User: Which surface of the target does this minibinder cover? The target is a mycobacterial TnsA-like heteromeric transposase endonuclease subunit.

Target sequence: MPATLLRAPSRDSDSVVLSLRSADDGEIIHIPPWMLTPSLMADTQPFRKFRSYKDQQHYSGTYWSSTESSHVIYESRLELSRLVIADFDPTIERIFAQPLMIRARIDERARRHIPDFLLIRGADLTFVAVKPRDRLDEPKVAETLAWVGEVVESCGWGFEVASEPAQPFFDNVRFLAGYRRKHMISAEALAQLRAMTLPGMTFGEAVRRASAPEPLVRAALLHLLWTHEARTDLSLVLSDKALLTSGGRK

Starting binder: SMSWEELVYRLALDPSLSDDEKLKKVEEYLPGDPEFFKSFKKVLRFMKRKGQGFSDLADIVRSQ

Folding the sequences together gives this model.
Amino acid sequence: MPATLLRAPSRDSDSVVLSLRSADDGEIIHIPPWMLTPSLMADTQPFRKFRSYKDQQHYSGTYWSSTESSHVIYESRLELSRLVIADFDPTIERIFAQPLMIRARIDERARRHIPDFLLIRGADLTFVAVKPRDRLDEPKVAETLAWVGEVVESCGWGFEVASEPAQPFFDNVRFLAGYRRKHMISAEALAQLRAMTLPGMTFGEAVRRASAPEPLVRAALLHLLWTHEARTDLSLVLSDKALLTSGGRK
Amino acid sequence: SMSWEELVYRLALDPSLSDDEKLKKVEEYLPGDPEFFKSFKKVLRFMKRKGQGFSDLADIVRSQ
């Protein structure tokens, strides 16, 4: 269609064009890579409005992100896992689902791809393609990931292929995500925990030292782990014996 | 010939031209492709809503 015939007026023989959907009216705009900024991304909405039902059967939905203070869409359980991990990552400042379509000519063929996520860390942009590990060896998948990675990196951006997350890390992060919403957390319990010197205590010790009701203190401490104000080794199954270490406010 | 990235950078820094004059020069550079010029104008409108003008494109080009 017309988009596959578009060519940026650039010096490169392998022109790259980005297509974005504007948030205000859904109009598709076409820009060269140098015009892409975190600020411009804030004026966009997800590029794809619809995926094939067969590709996304029963797992598409929305996830309320503490990073974005709003909902972010996902189209599989695997996408959700990467989204939850991104929401936990304190270095990630913005999360965009289906951020744009990348259009390029590769070996004189018109190619297009919509990454699953764009993650922003300061001035650094990282595009994410989510694929199950058992599909990475499929020739068509490997070919697509290769050219997308080459294009993204030639623009000065990061490219990540994300598969099944490490465990028990993801189970721990998913559990902590249940406590990501600050308005659900007792302000009194938070104040009591913040008055403690948490590093060196176990999770259970910190809970016992507070005077607020124990369930409220537990929720507040899990929230502090979510925000990185308190930290623990999440490569170990989270429990009352978890050793708390130094953190900082997010 | 000059890339439009370089053209836009030079125009952004040129104090002798109004924003309308700068836009006309970009339009002349992109003949026969109204989609890119239309898109460029929309990006500028987003920037304008944030208190930015054509000259702020210099920082965008430089940051790449």

Reply: It covers a patch near the target's N-terminus, with an acidic cluster at Asp24, Asp25 and Glu27, a strand carrying Ile29 and His30, and a largely hydrophobic stretch through Pro32, Trp34, Met35 and Leu40, followed by Asp43. The binder's third helix supplies many of the contacts, helped by its first and fourth. Every structure and outcome here is a computed estimate, and none is measured.

User: Each trial edits the running best, initially the starting binder. What does Ser39→Gly/Lys42→Leu/Phe46→Met/Arg49→Met do?

Reply: The modelled interface deteriorates sharply, and no reliable binding pose emerges. In the starting binder's third helix, Lys42 forms salt bridges with the target's acidic cluster and Arg49 with Asp24, while Ser39 meets the strand and Phe46 lies against Leu40. Neutral replacements cannot form those salt bridges, a plausible cost, though the edits' effects cannot be separated.

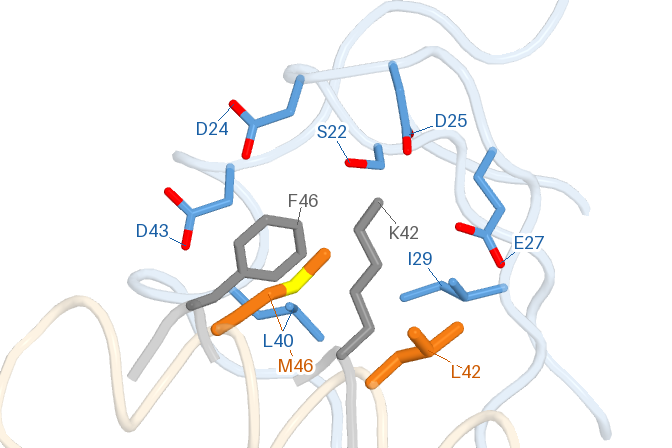
Lys42→Leu and Phe46→Met near target Asp24, Asp25, Glu27 and Leu40, with old side chains gray, new ones orange and target residues blue. Only one of the repeated predictions is pictured each time, with dashes for its possible hydrogen bonds; the text counts only contacts that most of the models share.

User: What about Leu57→Phe, in the fourth helix?

Reply: It brings a large deterioration, leaving the binder's placement uncertain. Leu57 has no consistent contact with the target, so lost contacts do not explain this.

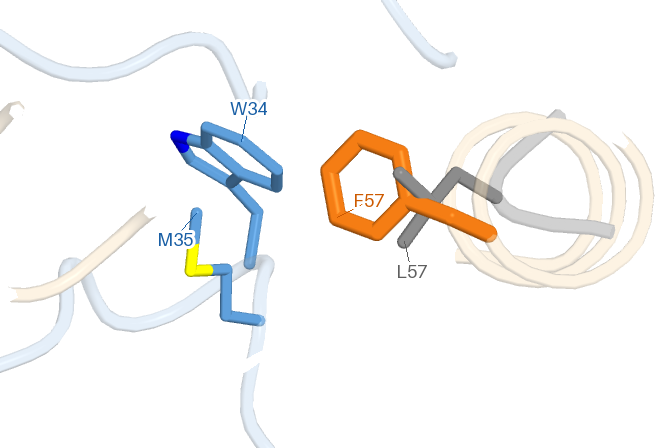
Leu57→Phe with target Trp34 and Met35.

User: And Glu5→Lys, in the first helix?

Reply: The modelled interface improves, and this becomes the running best. Both side chains rest against the target's Trp34. A positive charge may suit the electron-rich indole ring better than a negative one, but that is an inference, since the contact partner is unchanged.

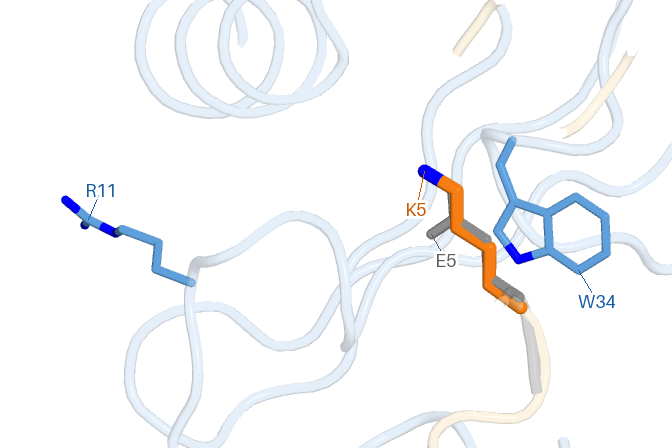
Glu5→Lys with target Arg11 and Trp34.

User: With Lys5 in place, how does Lys5→Arg/Phe36→Tyr/Lys38→Glu/Phe40→Asn fare?

Reply: The modelled interface deteriorates badly, with no dependable pose. In the running best, the binder's Lys38 pairs with target Glu27, Phe40 touches Met35, and Phe36 sits against Val17 and His30. Glu38 would face a like charge and Asn40 would offer less hydrophobic surface, so either could contribute.

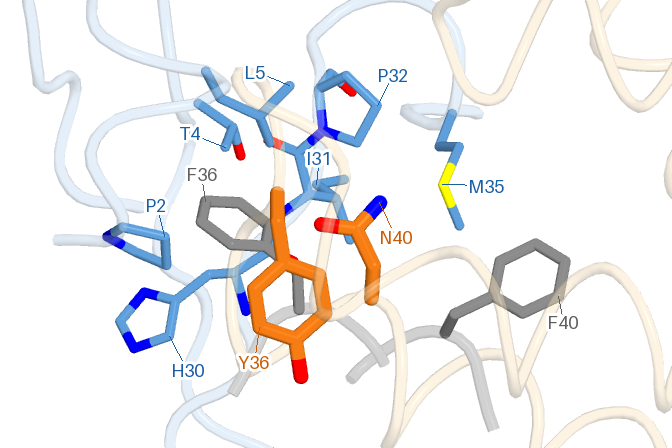
Phe36→Tyr and Phe40→Asn, overlaid on the earlier pose, with target His30, Pro32 and Met35.

User: What happens with Glu35→Met/Phe40→Met/Lys42→Arg/Phe46→Tyr?

Reply: A steep deterioration follows, and the prediction cannot place the binder with confidence. The binder's Glu35 hydrogen-bonds to target His30, which methionine is poorly equipped to do. Arg42 keeps the charge facing the acidic cluster, but its broader tip might fit differently. No single edit can be blamed.

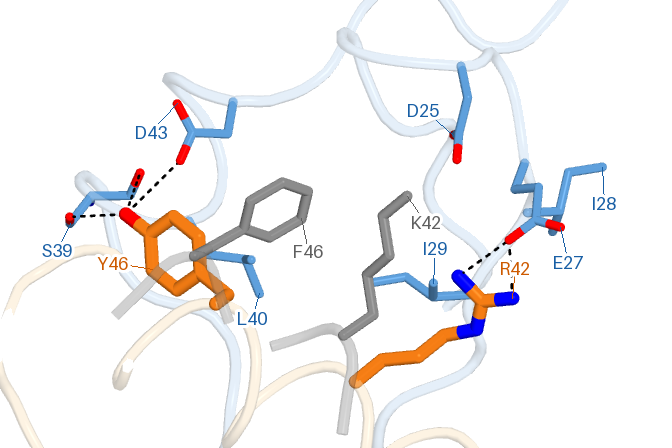
Lys42→Arg and Phe46→Tyr with target Asp25, Glu27, Leu40 and Asp43.

User: And Lys5→Trp/Phe36→Lys/Phe46→Lys/Lys50→Leu?

Reply: The modelled interface deteriorates greatly, and the pose becomes unreliable. The binder's Lys50 normally hydrogen-bonds to the target's Ser39 and forms a salt bridge with Asp43, which a leucine side chain cannot do. Charges also replace the rings beside target Val17 and Leu40, probably a poor match for those nonpolar residues.

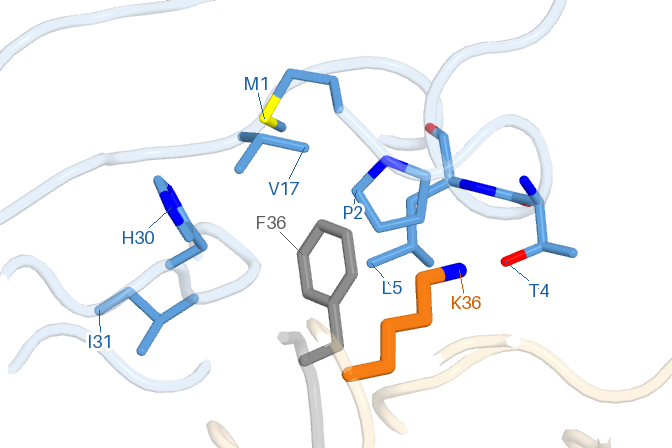
Phe36→Lys, overlaid on the earlier pose, with target Leu5, Val17 and His30.

User: What does the binder's Ser39→Glu do alone?

Reply: It makes the modelled interface deteriorate severely, with no convincing pose. The serine nestles against target Ile29 and His30 and hydrogen-bonds to the His30 backbone. Glutamate is probably too long for such a close approach, and it brings negative charge toward the acidic cluster.

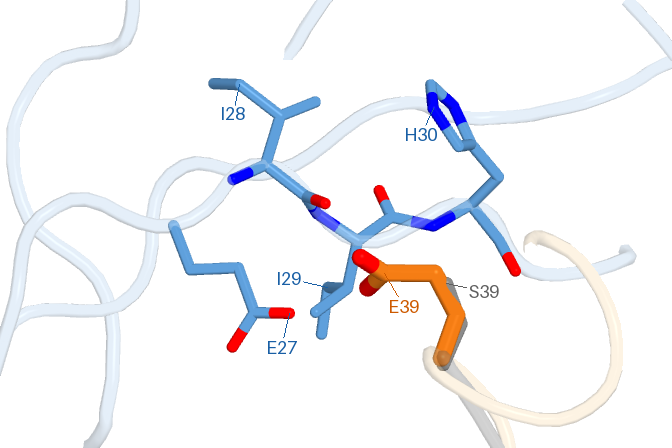
Ser39→Glu, overlaid on the earlier pose, with target Glu27, Ile29 and His30.

User: How about Asp33→Glu/Glu35→Leu/Lys38→Met/Lys50→Leu?

Reply: The deterioration is large, and no trustworthy pose remains. The binder's Asp33 is a loop residue without a lasting target contact. The other edits remove polar groups that engage target His30, Glu27, Ser39 and Asp43, which likely matters more.

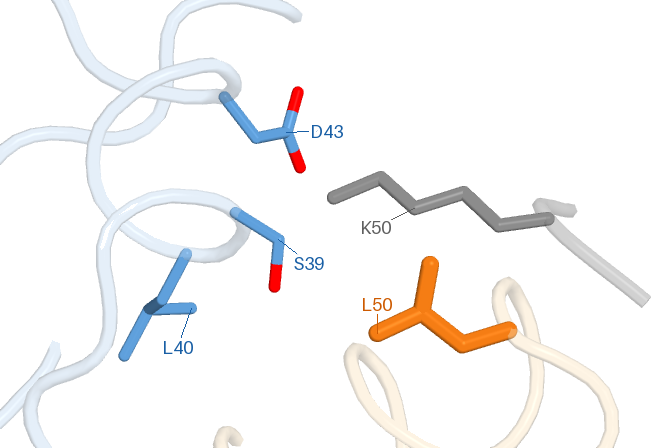
Lys50→Leu with target Ser39, Leu40 and Asp43.

User: What comes of Phe36→Ala/Phe46→Val/Lys50→Trp/Val61→Met?

Reply: The modelled interface deteriorates markedly as the binder shifts position. Ala36 loses the phenylalanine's hold on target Val17 and His30, and Trp50 trades the lysine's polar bonds for contact with Ala42. The binder's Ser39 also stops packing against the strand.

Val46 still touches target Leu40 and Asp43, and Met61 still touches Trp34. Lys42 gains a hydrogen bond to target Ser22 and Arg49 a salt bridge to Asp43, but these apparently do not compensate.

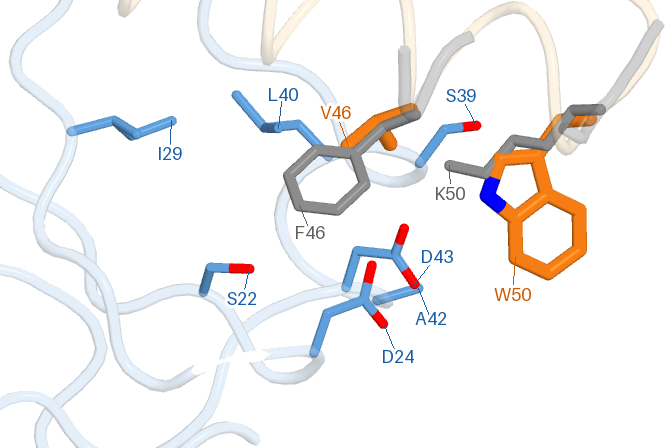
Phe46→Val and Lys50→Trp with target Ser39, Leu40, Ala42 and Asp43.

User: And Glu35→Pro/Phe36→Tyr/Ser39→Glu/Phe40→Tyr?

Reply: Here the modelled interface deteriorates heavily, leaving the pose in doubt. Ser39→Glu does that alone, so the tyrosines cannot be judged. Proline also gives up the side-chain hydrogen bond to target His30 and might disturb the third helix.

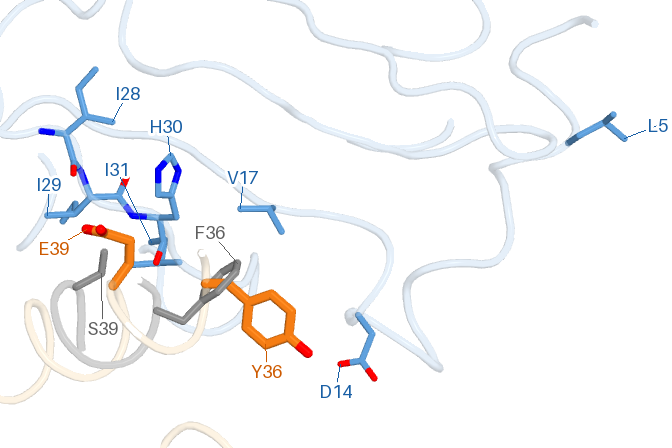
Phe36→Tyr and Ser39→Glu with target Val17, Ile29 and His30.

User: What about Phe46→Leu?

Reply: The modelled interface is essentially unchanged, and the running best keeps Phe46. Leucine still touches target Asp43 but no longer Leu40, and the binder's Gln64 loses its hydrogen bond to the Leu36 backbone. An aromatic ring seems dispensable here.

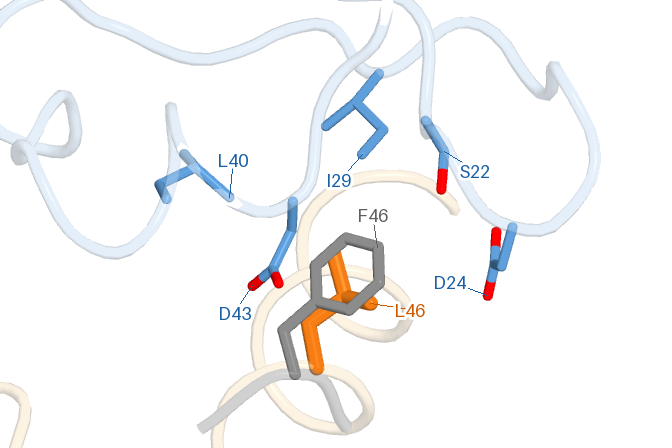
Phe46→Leu with target Asp24, Leu40 and Asp43.

User: And Trp4→Thr?

Reply: The modelled interface holds about level, so the edit is not carried forward. The binder's Trp4 lies over target Pro32, Trp34 and Met35, whereas threonine hydrogen-bonds to Asp12 in a shifted pose. Phe36 leaves target Val17 and His30 for Pro32 and Met35, perhaps making up for the missing ring, and Gln64 loses its bond to Leu36.

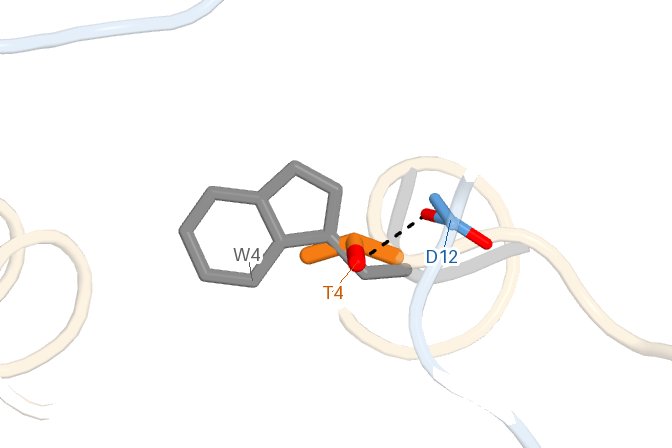
Trp4→Thr with target Asp12, the old binder overlaid on the new pose.

User: How does Phe46→Tyr/Arg49→Ser/Lys50→Ile/Gln64→Glu turn out?

Reply: The modelled interface deteriorates drastically, with no credible pose. Removing the binder's Arg49 and Lys50 forfeits salt bridges to target Asp24 and Asp43, and Glu64 adds negative charge beside Trp34. Poorer charge matching is a reasonable explanation for the set as a whole.

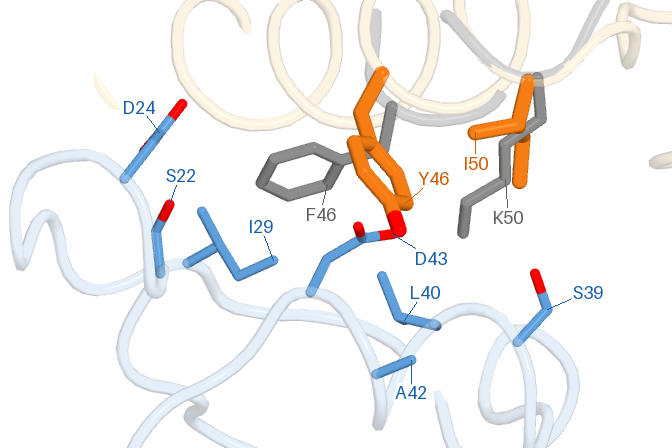
Phe46→Tyr and Lys50→Ile, overlaid on the earlier pose, with target Ser39, Leu40 and Asp43.

User: What about Phe36→Ile/Lys42→Asn/Val43→Trp/Arg49→His?

Reply: It causes a major deterioration, and the binder's position is unresolved. Its Val43 fits against target Met35 and Leu40, where tryptophan may be too bulky. Asn42 and the mostly neutral His49 would also be weak substitutes for the positive charges facing the acidic cluster.

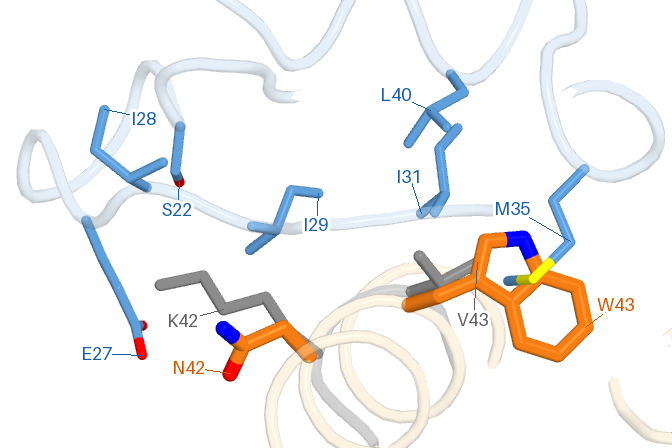
Val43→Trp and Lys42→Asn, overlaid on the earlier pose, with target Glu27, Ile29, Met35 and Leu40.

User: And Trp4→Tyr/Asp56→His/Leu57→Phe/Val61→Ile?

Reply: The modelled interface improves, making this the new running best. The binder's Tyr4 keeps the contacts with target Pro32, Trp34 and Met35, Ile61 stays against Trp34, and Phe57 now reaches Met35. Position 56 has no regular target contact before or after. Lys38 adds packing against target Glu27 and Phe46 against Asp24, while Gln64 switches its backbone hydrogen bond from Leu36 to Trp34.

Fuller coverage of the hydrophobic patch may explain the gain, but no edit earns the credit individually. Leu57→Phe alone makes the starting interface deteriorate sharply, so its effect appears to depend on the surrounding sequence.

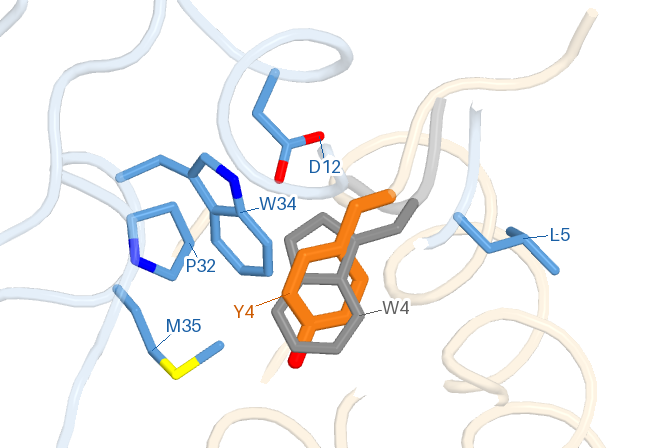
Trp4→Tyr with target Pro32, Trp34 and Met35.

User: On that design, what does Ser39→Val do?

Reply: The modelled interface deteriorates substantially. Valine only grazes target His30 and Ile31, and the serine's hydrogen bond is gone. The binder shifts, and its Tyr4 leaves the hydrophobic patch. Phe36 picks up target Trp34 and Met35, and Lys50 packs against the target's Ser39, without rescuing the fit. A branched side chain lacking a hydroxyl seems ill suited to this spot.

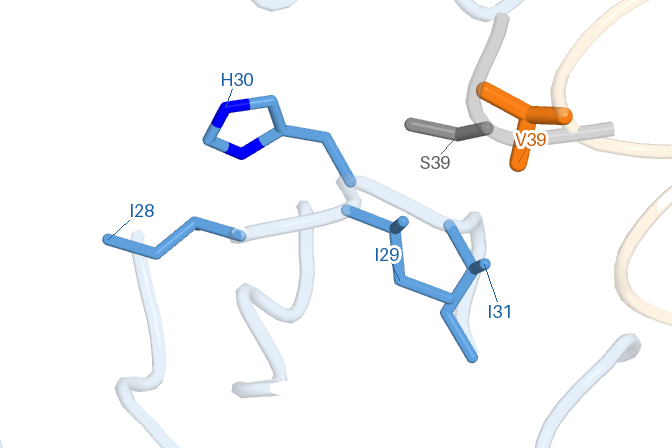
Ser39→Val with target Ile29, His30 and Ile31.

User: And Ser39→Lys?

Reply: The modelled interface deteriorates profoundly, with no well-defined pose. Since lysine, glutamate and valine all fare poorly, the likely issue is size or the serine's bond to the target's His30 backbone, more than charge.

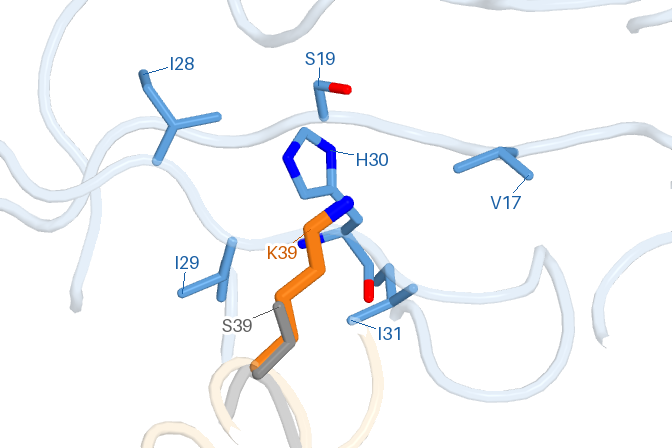
Ser39→Lys, overlaid on the earlier pose, with target Val17, Ile29 and His30.

User: Which design is best overall?

Reply: It is the one carrying Trp4→Tyr/Glu5→Lys/Asp56→His/Leu57→Phe/Val61→Ile, whose interface is confidently predicted and improves on the start.

Final binder: SMSYKELVYRLALDPSLSDDEKLKKVEEYLPGDPEFFKSFKKVLRFMKRKGQGFSHFADIIRSQ

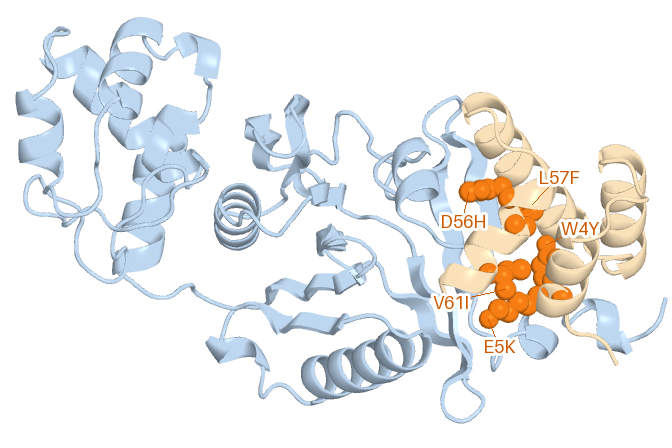
The final complex, with the target pale blue, the binder pale orange and side chains that differ from the start as orange spheres.

User: So what does this target want from a binder?

Reply: The predictions favor a small hydrogen-bonding serine at binder position 39, against the target's Ile29 and His30. They also favor positive side chains at binder positions 38, 42, 49 and 50, facing target Asp24, Asp25, Glu27 and Asp43, although these are only ever changed alongside other edits.

Around target Pro32, Trp34, Met35 and Leu40, the best model uses the binder's Tyr4, Val8, Phe40, Val43, Phe57 and Ile61, with lysine preferred to glutamate at position 5. Its Phe36 covers target Val17 and His30. Positions 4 and 46 show some latitude, accepting threonine and leucine respectively.

The predictions argue against enlarging the binder's Ser39 and, less directly, against stripping its positive charges or replacing several of the third helix's contact residues at once.